# Side-chain replacements in a nanobody against HybF

The target was the hydrogenase maturation factor HybF from Morganella morganii.

Target sequence: MHELSLCMSAADIIREQAEQHGIARVTDVWLEVGALADVEESALHFCFDIACRDTVAQGCTLHIDVIPAQAWCWDCSREAEIMQHAGCCPHCGSERLRISEGDDLRVKSLEGE

Starting nanobody, numbered sequentially along the chain: EVQLLESGGGEVQPGGSLRLSCAASGFTISDYTMSWYRQAPGKQREWVSYINSNGRTNYAESVKGRFTISRDNAKNTLYLQMSSLRAEDTAVYYCAKSASPGGFVDLDNDIDVWGQGTLVTVKP

All structures and outcomes described here were predicted by a model, and none was measured in an experiment.

## The CDR3 loop

The first candidate carried three replacements in the binder's CDR3: Val105 to Met, Asp106 to Tyr and Leu107 to Ile. It fared just as poorly in the prediction as the starting design. Neither could be placed reliably on HybF, so there were no contacts to compare. The starting design remained the parent, the best design so far and the basis for the next candidate.

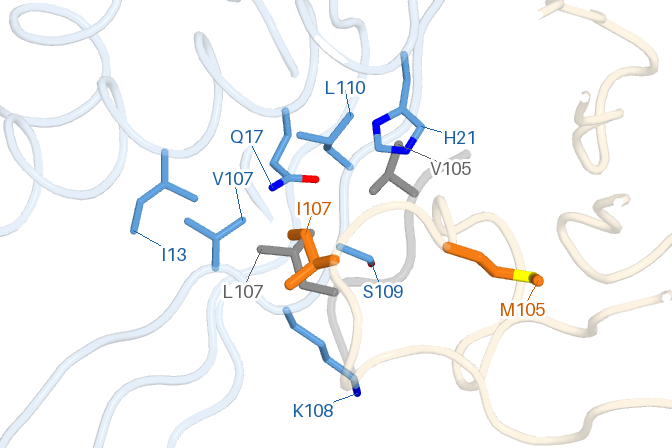
Binder Leu107 to Ile and Val105 to Met, with old side chains in gray, new ones in orange and target residues, including Gln17, His21 and Lys108, in blue. In every panel, a dashed line is a polar contact in that particular model; some don't hold up in repeat predictions, and the text doesn't count them.

Next came Ser100 to Gln and Phe104 to Tyr, both in CDR3. The modelled interface improved, and this candidate became the parent. The binder now had a defined position, with its Tyr104 lying against Trp30, Ser109 and Glu111 on the target's strands and hydrogen bonding to Ser109. Tyrosine keeps the ring of phenylalanine and adds a hydroxyl, which plausibly suited this partly aromatic, partly polar patch. Binder Gln100 made no lasting contact, although this candidate alone could not separate the two replacements.

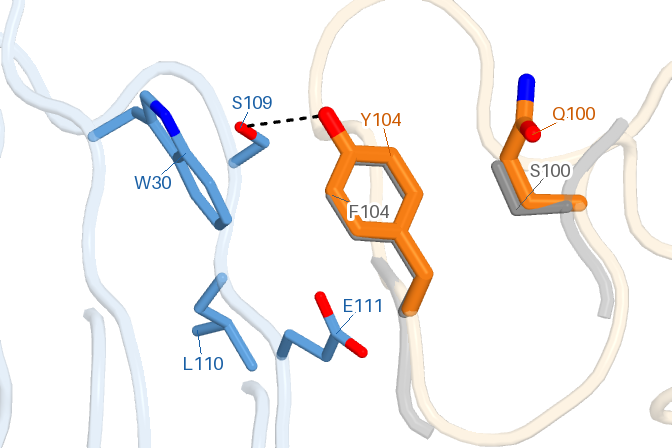
Binder Phe104 to Tyr and Ser100 to Gln, with target Trp30, Ser109, Leu110 and Glu111.

The third candidate changed only binder Tyr104 to Phe, and it was probably inferior by the score. Without the hydroxyl, the model no longer settled on a position for the binder. This suggested, with some doubt, that a ring against target Trp30 was not enough and that the hydrogen bond to target Ser109 helped locate the loop. Tyr104 was kept.

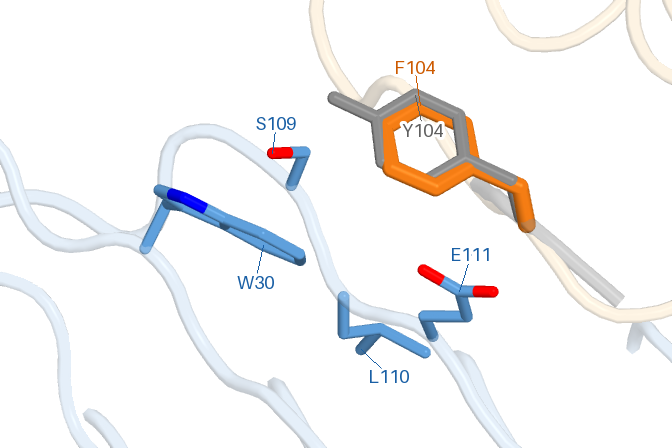
Binder Tyr104 to Phe, with target Trp30, Ser109, Leu110 and Glu111.

Val105 to Ile, Asp106 to Asn and Leu107 to Phe were then combined in CDR3. This candidate came out behind in the prediction and was dropped. In the parent, binder Val105 and Leu107 formed backbone hydrogen bonds with target Leu110 and Lys108, respectively, much as neighbouring strands pair in a sheet. They also reached His21 and Gln17 on the target's helix, while binder Asp106 formed a salt bridge with target Lys108. The candidate had no reliable placement. Losing the charge or crowding the paired backbones with larger side chains could each have been responsible.

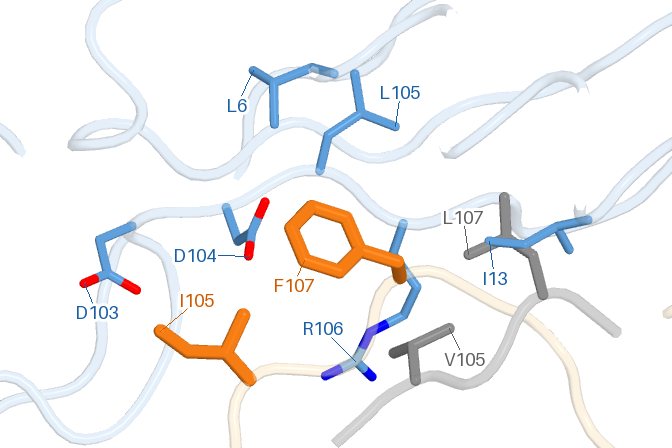
Binder Leu107 to Phe and Val105 to Ile, with the parent laid onto the new pose and target Leu6, Ile13 and Asp103 through Arg106 drawn.

## CDR2 alongside CDR3

The fifth candidate joined Tyr50 to Met in CDR2 with Gly103 to Lys and Val105 to Arg in CDR3. It was superior by the score, and all three replacements were carried forward.

Binder Met50 gave up the tyrosine's hydrogen bonds to the backbone of target Glu19 and Gly22, but still rested on Gln20, His21 and Gly22, where the target's helix runs into a loop. Binder Lys103 kept the backbone hydrogen bond with target Gly112 and added packing there and on Glu113. Binder Arg105 preserved the valine's contacts, reached target Ile23 and hydrogen bonded to target His21. Elsewhere, binder Thr33 in CDR1 met that same histidine, and framework Trp47 met target Glu19 and Gln20. A closer fit around the helix may have explained the gain, but no single replacement could be credited.

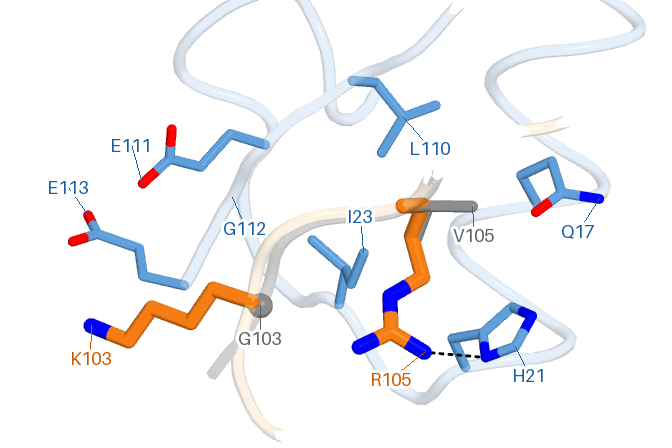
Binder Val105 to Arg and Gly103 to Lys, with target residues including His21, Ile23, Leu110, Gly112 and Glu113.

With Leu107 to Phe and Asp110 to Glu in CDR3, the modelled interface deteriorated sharply, and the parent stayed. Binder Leu107 had fitted against target Gln17 and the strand from Val107 through Ser109, while binder Asp110 had hydrogen bonded to target Gln17 and His21. No dependable pose remained once both were enlarged. Phe107 had now appeared in two losing candidates, so its rigid ring may have fitted badly between helix and strand, though it was never tested alone.

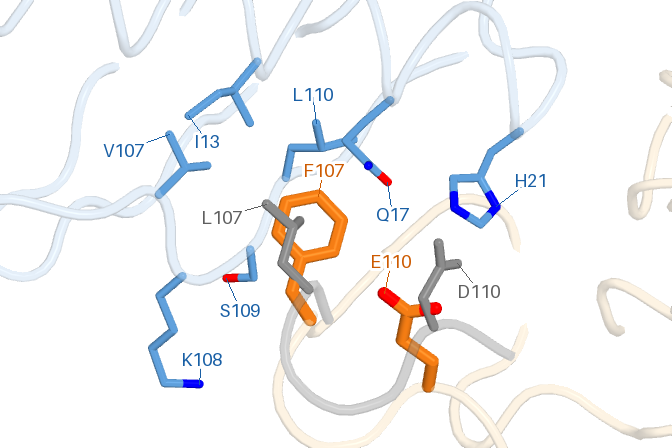
Binder Leu107 to Phe and Asp110 to Glu, with target residues including Gln17, His21, Val107 and Lys108.

A single CDR2 replacement, Met50 to Tyr, came out far behind in the prediction. The methionine had covered target Gln20, His21 and Gly22, and with tyrosine the binder's position became uncertain. A slimmer, flexible side chain seemed to suit the end of the helix better. Yet Tyr50 had been compatible with a defined pose in an earlier parent, so its cost probably depended on the binder's other residues. Met50 was retained.

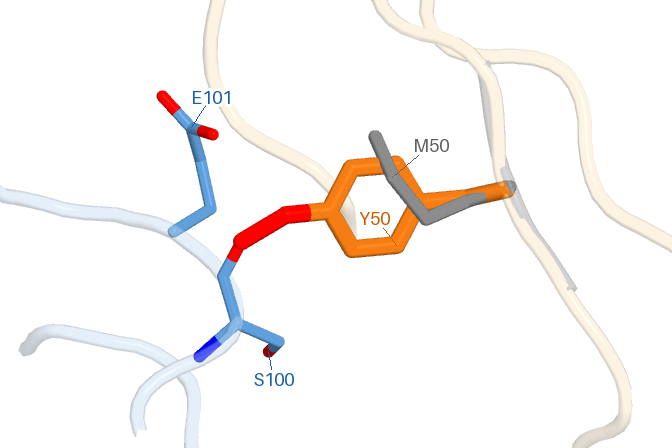
Binder Met50 to Tyr, with the parent laid onto the new pose and target Ser100 and Glu101 drawn.

The eighth candidate paired Tyr59 to Asn in CDR2 with Arg105 to Ser in CDR3. By the score it was far inferior, and it was set aside. Binder Tyr59 had only grazed target Glu19, whereas binder Arg105 had lain across target His21, Ile23 and Leu110. Serine is too short to cover that surface, which could explain why the model found no convincing pose. A role for Tyr59 in supporting the binder's own structure could not be excluded.

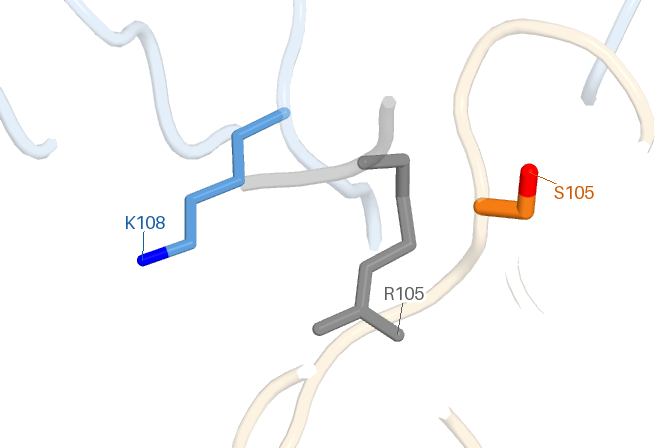
Binder Arg105 to Ser, with the parent laid onto the new pose and target Lys108 drawn.

## Around position 56 of CDR2

Binder Arg56 to Trp was tried alone. The modelled interface deteriorated greatly, so the arginine stayed. It had rested on target Gly22 and Ala24, whereas the tryptophan lay on His21 and Gly22 in a pose that was still defined. Binder Asn58 and Lys103 gained hydrogen bonds to the backbone of target Gln20 and Gly22, respectively. However, binder Thr33, Trp47 and Met50 lost their respective packing on target His21, Glu19 and Gln20. The bulky indole appeared to shift the binder on the helix, at a cost that the new hydrogen bonds did not repay.

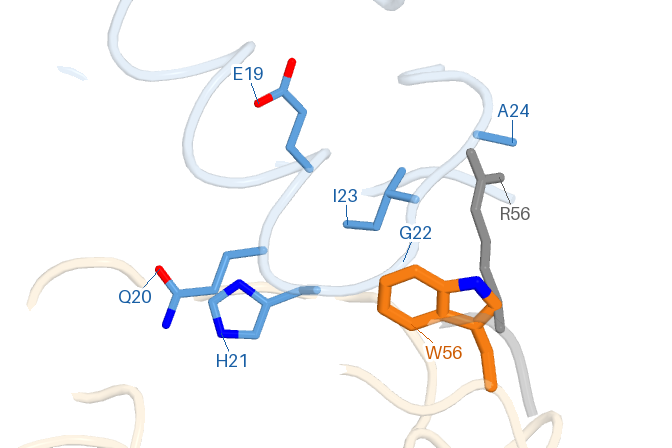
Binder Arg56 to Trp, with target Glu19 through Ala24.

The next candidate, with binder Arg56 to Thr and Arg105 to Glu, finished far behind the parent in the prediction and was discarded. The arginines had together covered target His21 through Ala24, and without them the binder could not be placed with confidence. Both replacements shortened a side chain and removed a positive charge. Glutamate may also have been unwelcome near the acidic end of the target's strand, but these effects were not separated.

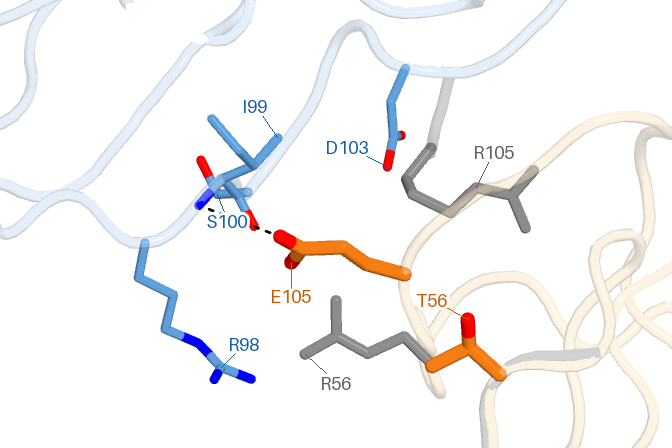
Binder Arg105 to Glu and Arg56 to Thr, with the parent laid onto the new pose and target Arg98, Ile99, Ser100 and Asp103 drawn.

Binder Met50 to Tyr, Arg56 to Lys and Arg105 to Ile followed. The result was far inferior by the score, leaving the parent in place. All three original residues had touched the end of the target's helix or the adjoining loop, and no trustworthy pose survived their replacement. Because Met50 to Tyr had caused a large loss by itself, this candidate said little about Lys56 or Ile105.

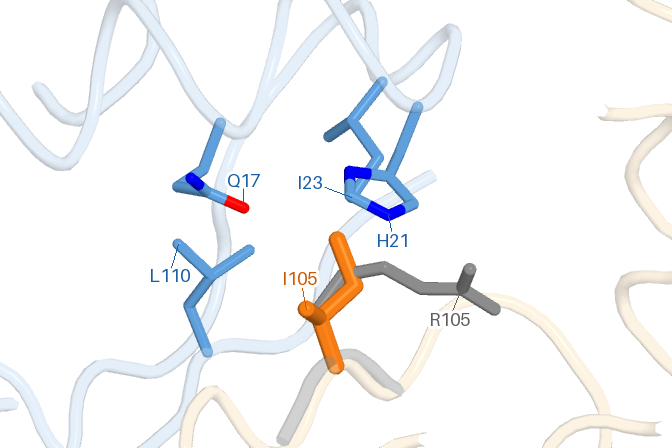
Binder Arg105 to Ile, with target Gln17, His21, Ile23 and Leu110.

## CDR3 along the target's C-terminal strand

Lys103 to Ser, alone in CDR3, came out ahead in the prediction and gave a new parent. The serine hydrogen bonded to the backbone of target Gly112 and packed there, without the lysine's contact with target Glu113. Binder Arg56 gained hydrogen bonds to the backbone of target Gly22 and Glu113, while binder Thr33, Trp47 and Met50 lost their respective contacts with target His21, Glu19 and Gly22. A small, neutral residue may have left Arg56 more room to approach. Lysine had formed no salt bridge with the nearby target glutamates, so its charge was perhaps of little use.

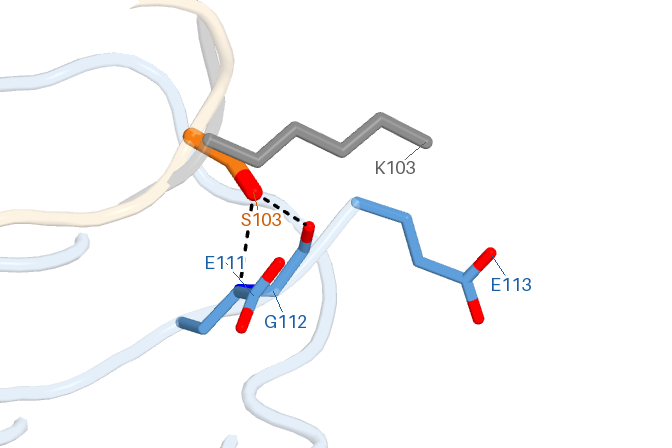
Binder Lys103 to Ser, with target Glu111, Gly112 and Glu113.

The thirteenth candidate combined Ser103 to Gly, Arg105 to Val and Asp110 to Leu in CDR3. The modelled interface improved, and this design became the parent.

Binder Gly103 and Val105, both starting residues, formed backbone hydrogen bonds with target Gly112 and Leu110, respectively. In the preceding parent, binder Arg105 had no longer hydrogen bonded to target His21, and valine packed on the same residues, target His21 and Leu110. Binder Asp110 had by then only brushed His21, whereas the new leucine packed against target Gln17. Binder Thr33, Trp47 and Met50 also recovered their lost contacts. Trading an underused charge for nonpolar packing may have helped, since charged groups are costly to remove from water, but the leucine's contribution was not isolated.

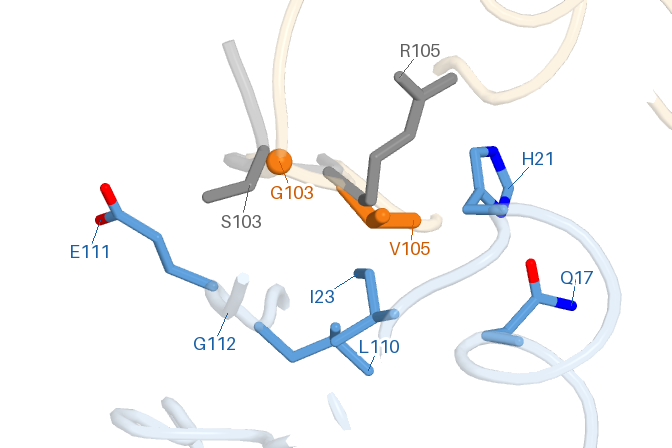
Binder Arg105 to Val and Ser103 to Gly, with target residues including Gln17, His21, Leu110 and Gly112.

Asn52 to His in CDR2 was then made with Asp106 to Asn and Asp108 to Trp in CDR3. The prediction put this candidate far behind, and it was not kept. Binder Asn52 had hydrogen bonded to the backbone of target His21 and Gly22. Binder Asp106 had formed a salt bridge with target Lys108, and binder Asp108 with target Arg106 and Lys108. Removing both acids from this basic patch was a plausible reason why no clear pose emerged, although the larger histidine could also have interfered.

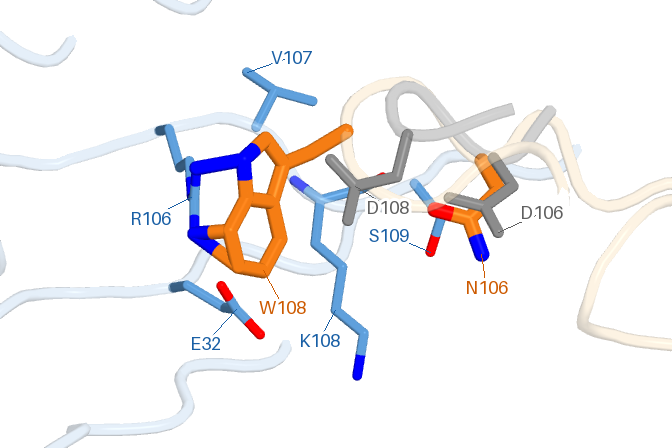
Binder Asp108 to Trp and Asp106 to Asn, with target Glu32 and Arg106 through Ser109.

Gln100 to Ser in CDR3 left the prediction about level, and the parent was retained. Neither residue held a steady contact with HybF. This supported the view that the early gain had come mainly from binder Tyr104.

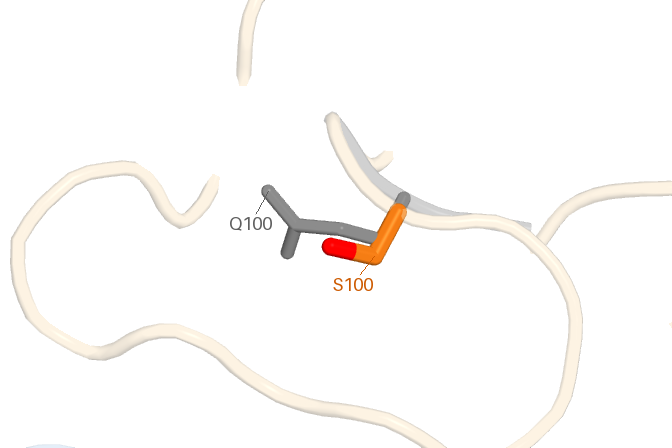
Binder Gln100 to Ser, with no target residue close enough to be drawn.

## The whole interface

The best design was the thirteenth candidate, far superior to the start by the score and with a confidently predicted interface. Its net replacements were Tyr50 to Met, Ser100 to Gln, Phe104 to Tyr and Asp110 to Leu.

Final nanobody: EVQLLESGGGEVQPGGSLRLSCAASGFTISDYTMSWYRQAPGKQREWVSMINSNGRTNYAESVKGRFTISRDNAKNTLYLQMSSLRAEDTAVYYCAKSAQPGGYVDLDNLIDVWGQGTLVTVKP

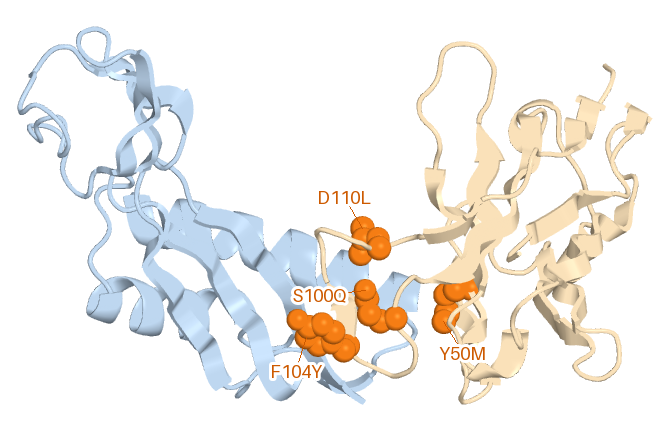
The final complex, with the target in pale blue, the binder in pale orange and the side chains that differ from the start as orange spheres.

The predictions favored a CDR3 that paired with HybF's C-terminal strand through the backbone of binder positions 103, 105 and 107. Glycine or serine suited 103, valine or arginine could cover target His21 and Leu110 from 105, and leucine fitted at 107. Tyrosine was probably preferable to phenylalanine at 104, where it met target Trp30 and Ser109. Aspartates at binder 106 and 108 complemented the target's Arg106 and Lys108, while binder position 100 accepted glutamine or serine alike.

Against the target's helix and loop, the favored binder offered a flexible Met50, hydrogen bonds to the target's backbone from Asn52, Arg56 and Asn58, and packing from Thr33, Trp47 and Leu110. The clearest things to avoid were tryptophan at binder position 56 and, in the setting tested, tyrosine at 50. On the weaker evidence of combined replacements, the predictions also disfavored phenylalanine at 107, serine or glutamate at 105, and loss of the acids facing the target's basic patch.